# Tuning a minibinder against a DUF4410 protein

The target is a DUF4410 domain-containing protein from Hydrogenophaga: MVAPSVPTTRVAVLIQGAPGIQTSNDWHTFRAEWRTAFEASAASAGLAFAYFESEPPTQPAGTTLVRITVKDYRYLTSGARYGFGILTGNAFIDASAEFVELPSKRRLGAGQYATSSSAWQGIFSAMTDKQVAALSNEIVQDIRRK

The starting design is a 68-residue minibinder: MELDLTEDKVVRLRELMERYARAEGADVHIEMMVRYRDAGGKPHIIFYSVLFTRADAREFLRAVRELQ

Co-folded model of the target and the binder:
């Protein structure tokens, strides 16, 4: 990843899905959870945060746009494991991110990110909320690494 | 617990879980977040949730410490 011309002080996030992914019943809930996790990760890193539903308008200097494309995911909540969650497979996320400096639109780089969970002996606990938190922290650290 | 491992050590961790994990009589639940990078440099984060008896958990954790 290439260092930005202006040090990053603000993270703008856009989360899109590959064809077919955005029609899942839980897509909006999934994005909302990831948005919340990103906001927390950015705050912990001392960065301002903005979230967009589509390509953002002009942003101030010092903005790094993270354009996420979710290639595939499986959404599971903590409540699922308590009730009838006995049956289910693992939660996972497979995504790519493109990093763009704004307002110049200069491409800083790209990354591939994967998370999963695995239950051993029938217990499952690492749900989507933990996975989006971990991914958000990893991505923000990649931005700070410059 | 959080672990940063090489990919080959993730394989060893799975072997340890297979050896020591037990649902019958288990009273210890261990959750692990494991970070590694594959041969192409792609980061992976795996969450493991595993049940042990108290004795097996002690042995497992000792082995995990040696793995690092």
């Amino acid at each position: 990843m290439v260092a930005p011309s202006v040090p990053t002080t603000r993270v703008a996030v856009l989360i899109q899905g590959a064809p077919g992914i955005q029609t899942s019943n839980d897509w909006h809930t999934f994005r909302a959870e990831w948005r919340t996790a990103f906001e927390a990760s950015a705050a912990s890193a001392g960065l301002a945060f903005a979230y967009f539903e589509s390509e953002p308008p002009t942003q101030p200097a010092g903005t790094t746009l993270v354009r996420i494309t979710v290639k595939d995911y499986r959404y599971l909540t903590s409540g699922a494991r308590y009730g009838f969650g006995i049956l289910t497979g693992n939660a996972f996320i497979d995504a790519s991110a493109e990093f763009v400096e704004l307002p110049s639109k200069r491409r800083l780089g790209a990354g591939q990110y994967a998370t999963s969970s695995s239950a051993w002996q029938g217990i499952f606990s690492a749900m989507t909320d933990k996975q989006v938190a971990a991914l958000s922290n990893e991505i923000v650290q990649d931005i700070r690494r410059k | 617990m959080e672990l940063d491992l090489t990919e080959d050590k993730v394989v060893r961790l799975r072997e340890l879980m297979e050896r020591y994990a037990r649902a019958e009589g288990a009273d210890v639940h261990i959750e692990m977040m494991v970070r590694y990078r594959d041969a192409g440099g792609k980061p992976h984060i795996i969450f493991y949730s595993v049940l042990f008896t108290r004795a097996d958990a002690r042995e497992f954790l000792r082995a995990v410490r040696e793995l690092q």

The site centers on an exposed target strand running from Q112 to W120. The binder's third strand pairs with it through backbone hydrogen bonds and reaches side chains toward a neighboring target helix, which carries K130, Q131, A134 and E138. The binder's first helix rests against W120.

Structures and outcomes alike are computed rather than measured, with each mutation's effect inferred from the modelled interface. Each round mutates the parent sequence, the best design so far. Residues numbered up to 68 here are the binder's, and all higher numbers are the target's.

## Round 1: M33Y and R35F

On the binder's second strand, M33 grazes the target's A134 and R35 grazes E138. Making both aromatic is predicted to be severely damaging. The variant has no reliable placement on the target, perhaps because the rings crowd the target helix, and the parent sequence stays.

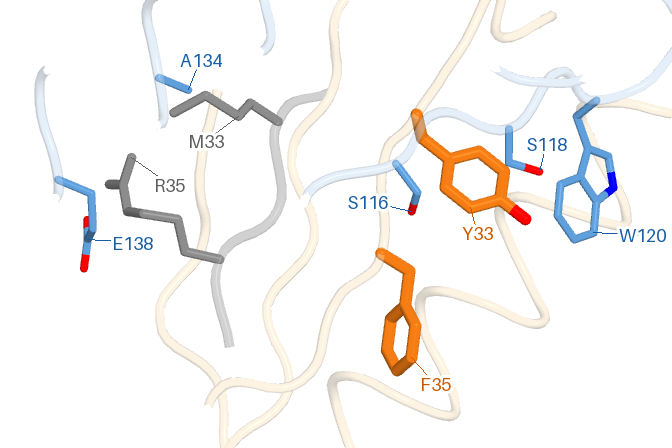
M33Y and R35F overlaid on the parent's pose, with old side chains gray, new ones orange, and target S116, S118, W120, A134 and E138 blue. Only one of the repeated predictions is pictured each time, with dashes for its possible hydrogen bonds; the discussion ignores those that don't recur across predictions.

## Round 2: A23R and I46H

A23, in a binder loop, rests against Q121, while I46 on the pairing strand only brushes S116. The two mutations are expected to help, and both enter the parent sequence.

H46 lies along S116 to S118 and hydrogen bonds to S116 and S118, whereas R23 hardly reaches Q121. The backbone pairing also shifts: L51 gains a bond to W120 and P43 loses its bond to A114. Histidine plausibly suits this polar surface, but neither mutation can take the credit alone.

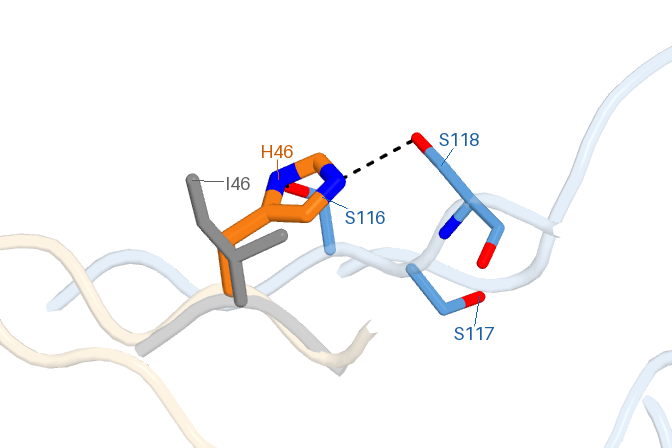
I46H beside target S116, S117 and S118.

## Round 3: E31D and K42E

E31, on the second strand, forms a salt bridge with K130. K42, on the third, bridges to D94, touches Q112 and sits near the like-charged K71. This pair of mutations is predicted to be tolerated, without a gain, and is not kept.

D31 still reaches K130. E42 loses both the attraction to D94 and the repulsion from K71, which may roughly cancel.

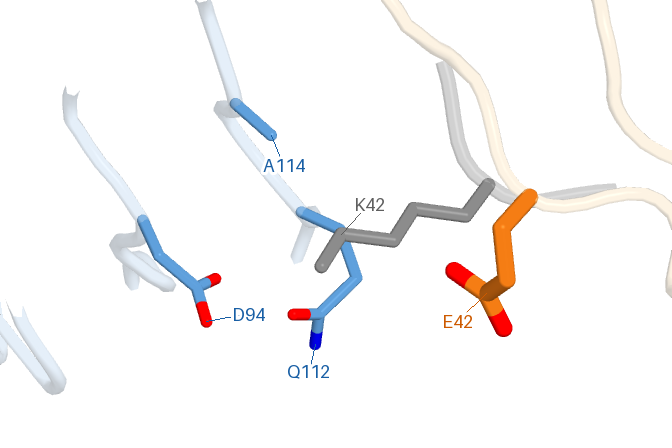
K42E with target D94, Q112 and A114.

## Round 4: F47M

The binder's F47 pairs its backbone with S116 and S118 and sets its ring among S117, A126, Q131 and A134. Methionine here is expected to hurt, so F47 stays. No dependable bound arrangement emerges, suggesting that a flexible chain fills the space between strand and helix less well than a flat ring.

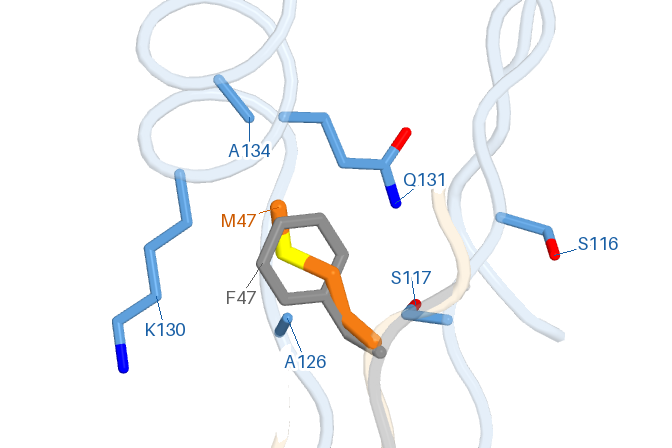
F47M among target S116, S117, A126, K130, Q131 and A134.

## Round 5: R14K and F47H

R14, on the first helix, leans on W120, and F47 occupies the pocket beside A126 and A134. The combination is predicted to be highly damaging and is dropped. The binder's position becomes uncertain. Histidine may be too small and polar for the pocket, though R14K could contribute.

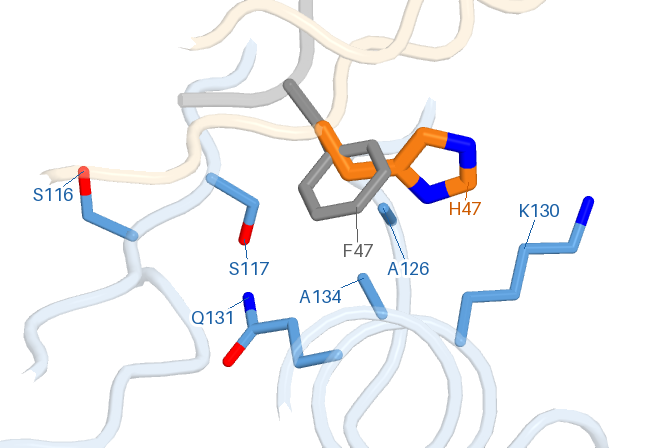
F47H among target S116, S117, A126, K130, Q131 and A134.

## Round 6: L51E

At the end of the pairing strand, L51 bonds to the backbone of W120 and touches Q121 and G122. Glutamate is predicted to be tolerated, leaving the parent sequence as it is. E51 retains the backbone bond and the G122 contact, so the side chain probably matters little here.

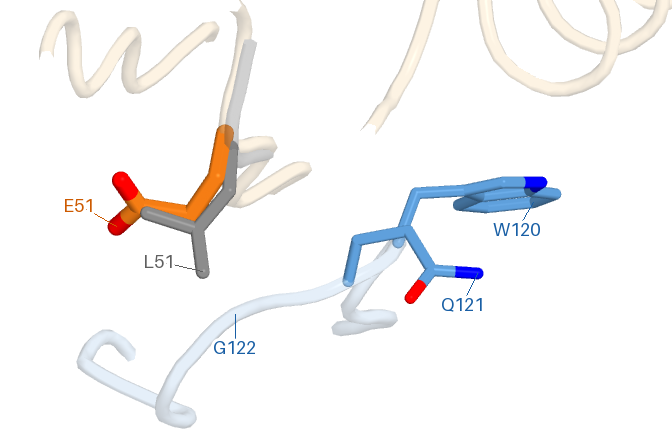
L51E next to target W120, Q121 and G122.

## Round 7: R14I and I45T

R14 contacts W120, while I45 pairs with the backbone of A114 and S116 and nestles against T115 and A134. Together the mutations are expected to hurt badly, and neither is retained.

The variant cannot be placed with confidence. Threonine keeps isoleucine's branching but offers less hydrophobic surface to A134, a plausible cause that cannot be separated from the change at 14.

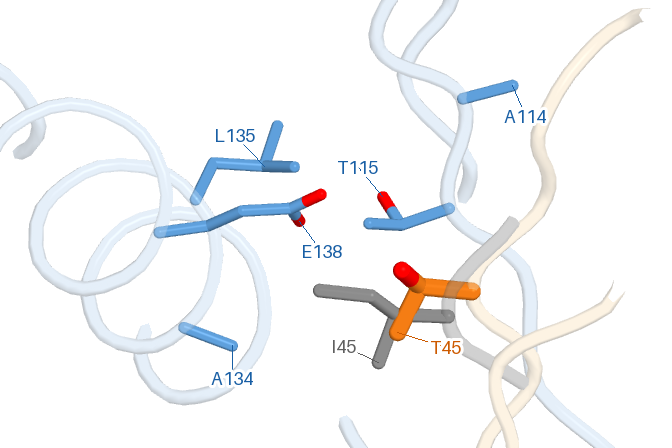
I45T with target A114, T115, A134, L135 and E138.

## Round 8: E18H and F47Y

In the parent sequence, E18 on the first helix hydrogen bonds to W120, and F47 sits in its pocket. These mutations are predicted to be very damaging and are discarded. No convincing complex forms. Tyrosine's hydroxyl may fit poorly, and replacing E18 may also loosen the hold on W120.

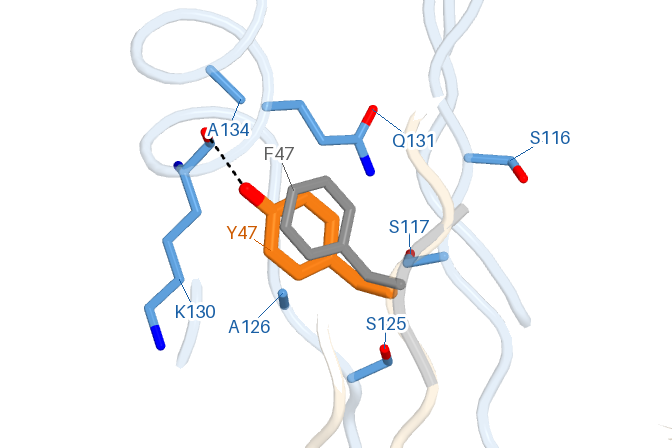
F47Y among target S116, S117, S125, A126, K130, Q131 and A134.

## Round 9: R22T and R35K

Loop residue R22 skims Q121, and R35 now forms a salt bridge with E138. The pair is expected neither to help nor to hurt, so the parent sequence stands. T22 remains peripheral and K35 preserves the salt bridge, which likely explains the lack of change.

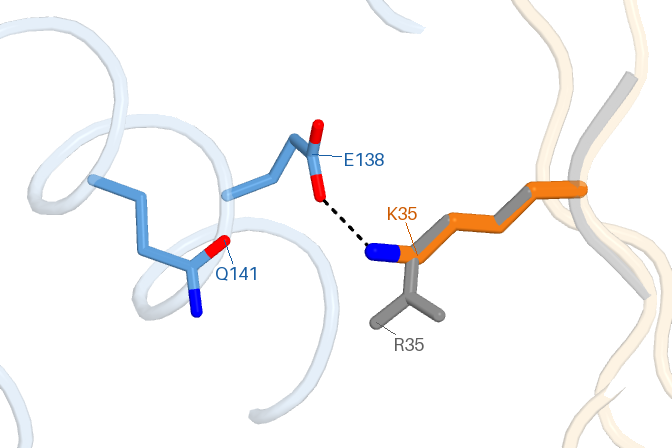
R35K facing target E138 and Q141.

## Round 10: M17Y and P43S

M17 lies against W120 from the first helix, and P43 touches Q112 near the start of the pairing strand. This combination is predicted to be strongly advantageous and becomes the parent sequence.

S43 makes backbone hydrogen bonds with Q112 and A114 and contacts Y113, while K42 gains contact with Y113 and A114. Y17 only brushes S118, and R23 now meets W120. Proline lacks a backbone NH, so replacing it probably lets the strands pair further, although Y17 may share the credit.

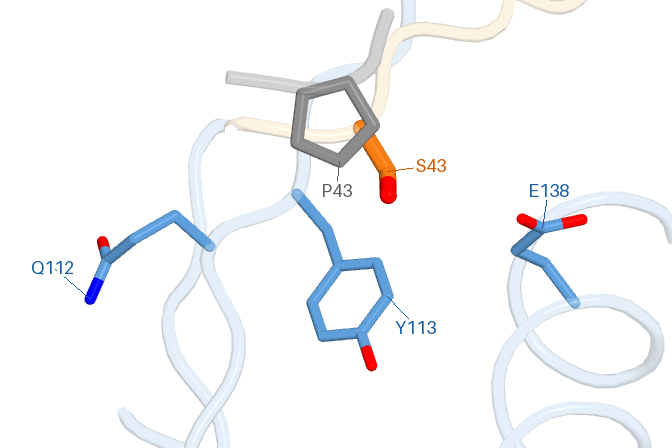
P43S with target Q112, Y113 and E138.

## Round 11: R35G and K42R

R35 has only a glancing contact with E138 at this point, while K42 bridges to D94 and lies along Q112 to A114. The mutations are expected to hurt and are left behind.

G35 makes no lasting target contact, and R42 keeps the salt bridge but loses Y113. Glycine may destabilize the binder's second strand, though the arginine could also be responsible.

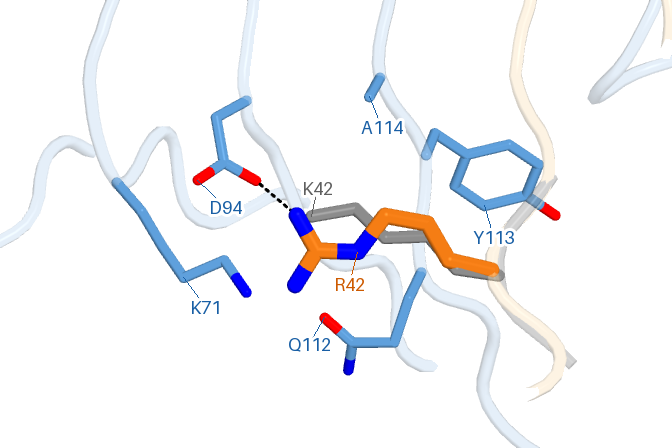
K42R with target K71, D94, Q112, Y113 and A114.

## Round 12: H46Q

The binder's H46 hydrogen bonds to S116 and S118. Glutamine is predicted to be tolerated, but brings no gain and is not adopted. Q46 scarcely reaches S116, and S49 loses its backbone bonds to S118 and W120. The contacts do not explain why these losses cost so little.

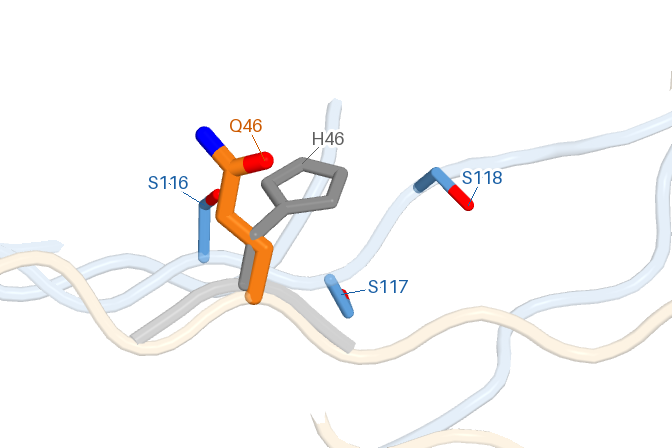
H46Q beside target S116, S117 and S118.

## Round 13: R22Q and S49D

R22 grazes W120, while S49 pairs with the backbone of S118 and W120 and touches A119 and S125. The predicted effect is neutral, and the parent sequence is unchanged. Q22 stays at the margin, and D49 contacts A119 and I123 with its backbone bonds intact, suggesting room for another small polar residue.

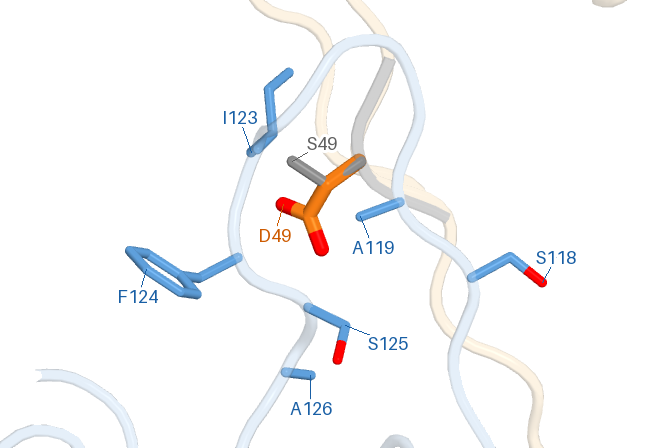
S49D with target S118, A119, I123, F124, S125 and A126.

## Round 14: Y17I and S43P

Y17 has slight contact with S118, and S43 pairs with Q112 and A114. Changing both is predicted to be severely damaging, so Y17 and S43 remain.

I17 reaches W120, but P43 merely touches Q112, with its backbone bonds gone. This supports the idea that proline cuts the pairing short, although position 17 again changes alongside it.

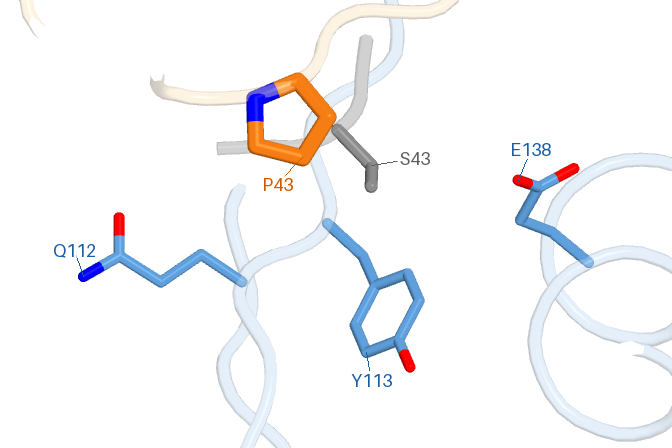
S43P with target Q112, Y113 and E138.

## Round 15: I45F

The side chain of I45 fits against T115, A134 and E138. Phenylalanine is expected to hurt and is not carried forward. F45 keeps the backbone bonds but trades A134 for L135, while the binder's A21 and R23 lose W120. The ring is probably bulky enough to shift how the binder sits.

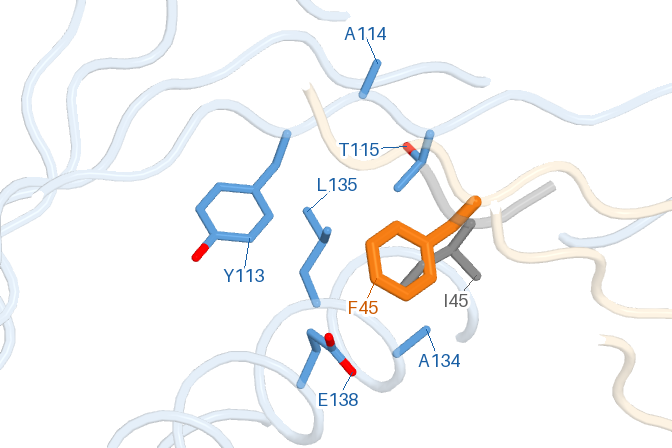
I45F among target Y113, A114, T115, A134, L135 and E138.

## Round 16: R22Q and F47Y

R22 sits at the edge of W120, and F47 contacts S117, A126, K130, Q131 and A134. The pair is predicted to be damaging, and the parent sequence holds.

Y47 gains a hydrogen bond with S125 but loses K130 and A134. Since R22Q is tolerated alongside S49D in round 13, the likelier cause is tyrosine's hydroxyl drawing the ring away from the target helix.

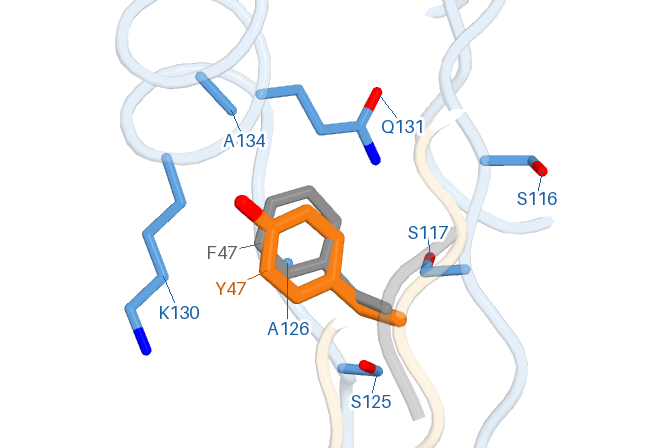
F47Y with target S116, S117, S125, A126, K130, Q131 and A134.

## Round 17: Y48D

Y48, on the pairing strand, makes only faint contact with S118. Aspartate is predicted to be advantageous and joins the parent sequence.

D48 rests against W120 and hydrogen bonds to it, presumably through the indole NH. R14, Y17 and E18 also gain contact with W120, while R23 loses it. The smaller side chain likely makes room for the first helix to close around the tryptophan.

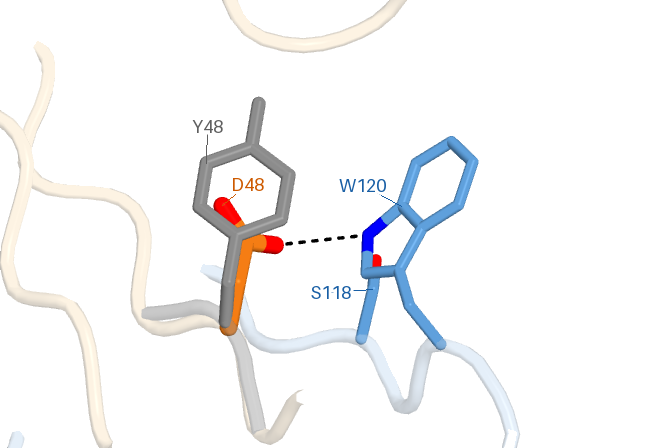
Y48D beside target S118 and W120.

## The resulting design

The best design comes from round 17 and carries M17Y, A23R, P43S, I46H and Y48D: MELDLTEDKVVRLRELYERYARREGADVHIEMMVRYRDAGGKSHIHFDSVLFTRADAREFLRAVRELQ

Its interface is confidently modelled and is predicted to be far better than that of the starting design.

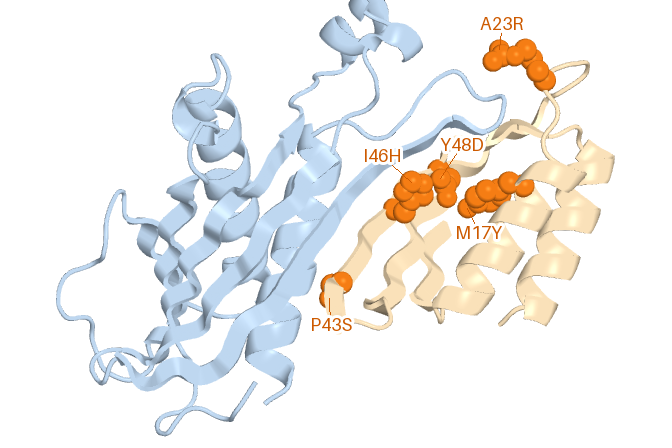
The whole complex, with the target pale blue, the binder pale orange and the mutated side chains as orange spheres.

## What this target wants from a binder

The predictions favor a binder strand that pairs all the way from target Q112 to W120, through the backbones of positions 43, 45, 47, 49 and 51. Position 43 appears to need a free backbone NH, as serine provides, so proline is best avoided.

Toward the target helix, they favor closely fitted hydrophobic side chains: isoleucine at 45 and phenylalanine at 47. Phenylalanine at 45 and methionine at 47 each fare worse alone, and threonine at 45 and histidine or tyrosine at 47 fare worse in the combinations tried. Around W120, the preference is for a small hydrogen bond acceptor at 48, with binder residues 14, 17, 18 and 21 gathered about the ring.

Positions 22, 31, 42, 46, 49 and 51 each accept at least one polar or charged substitute. The second strand calls for more care: lysine is tolerated at 35, but the predictions disfavor the variants carrying glycine there or aromatic rings at both 33 and 35.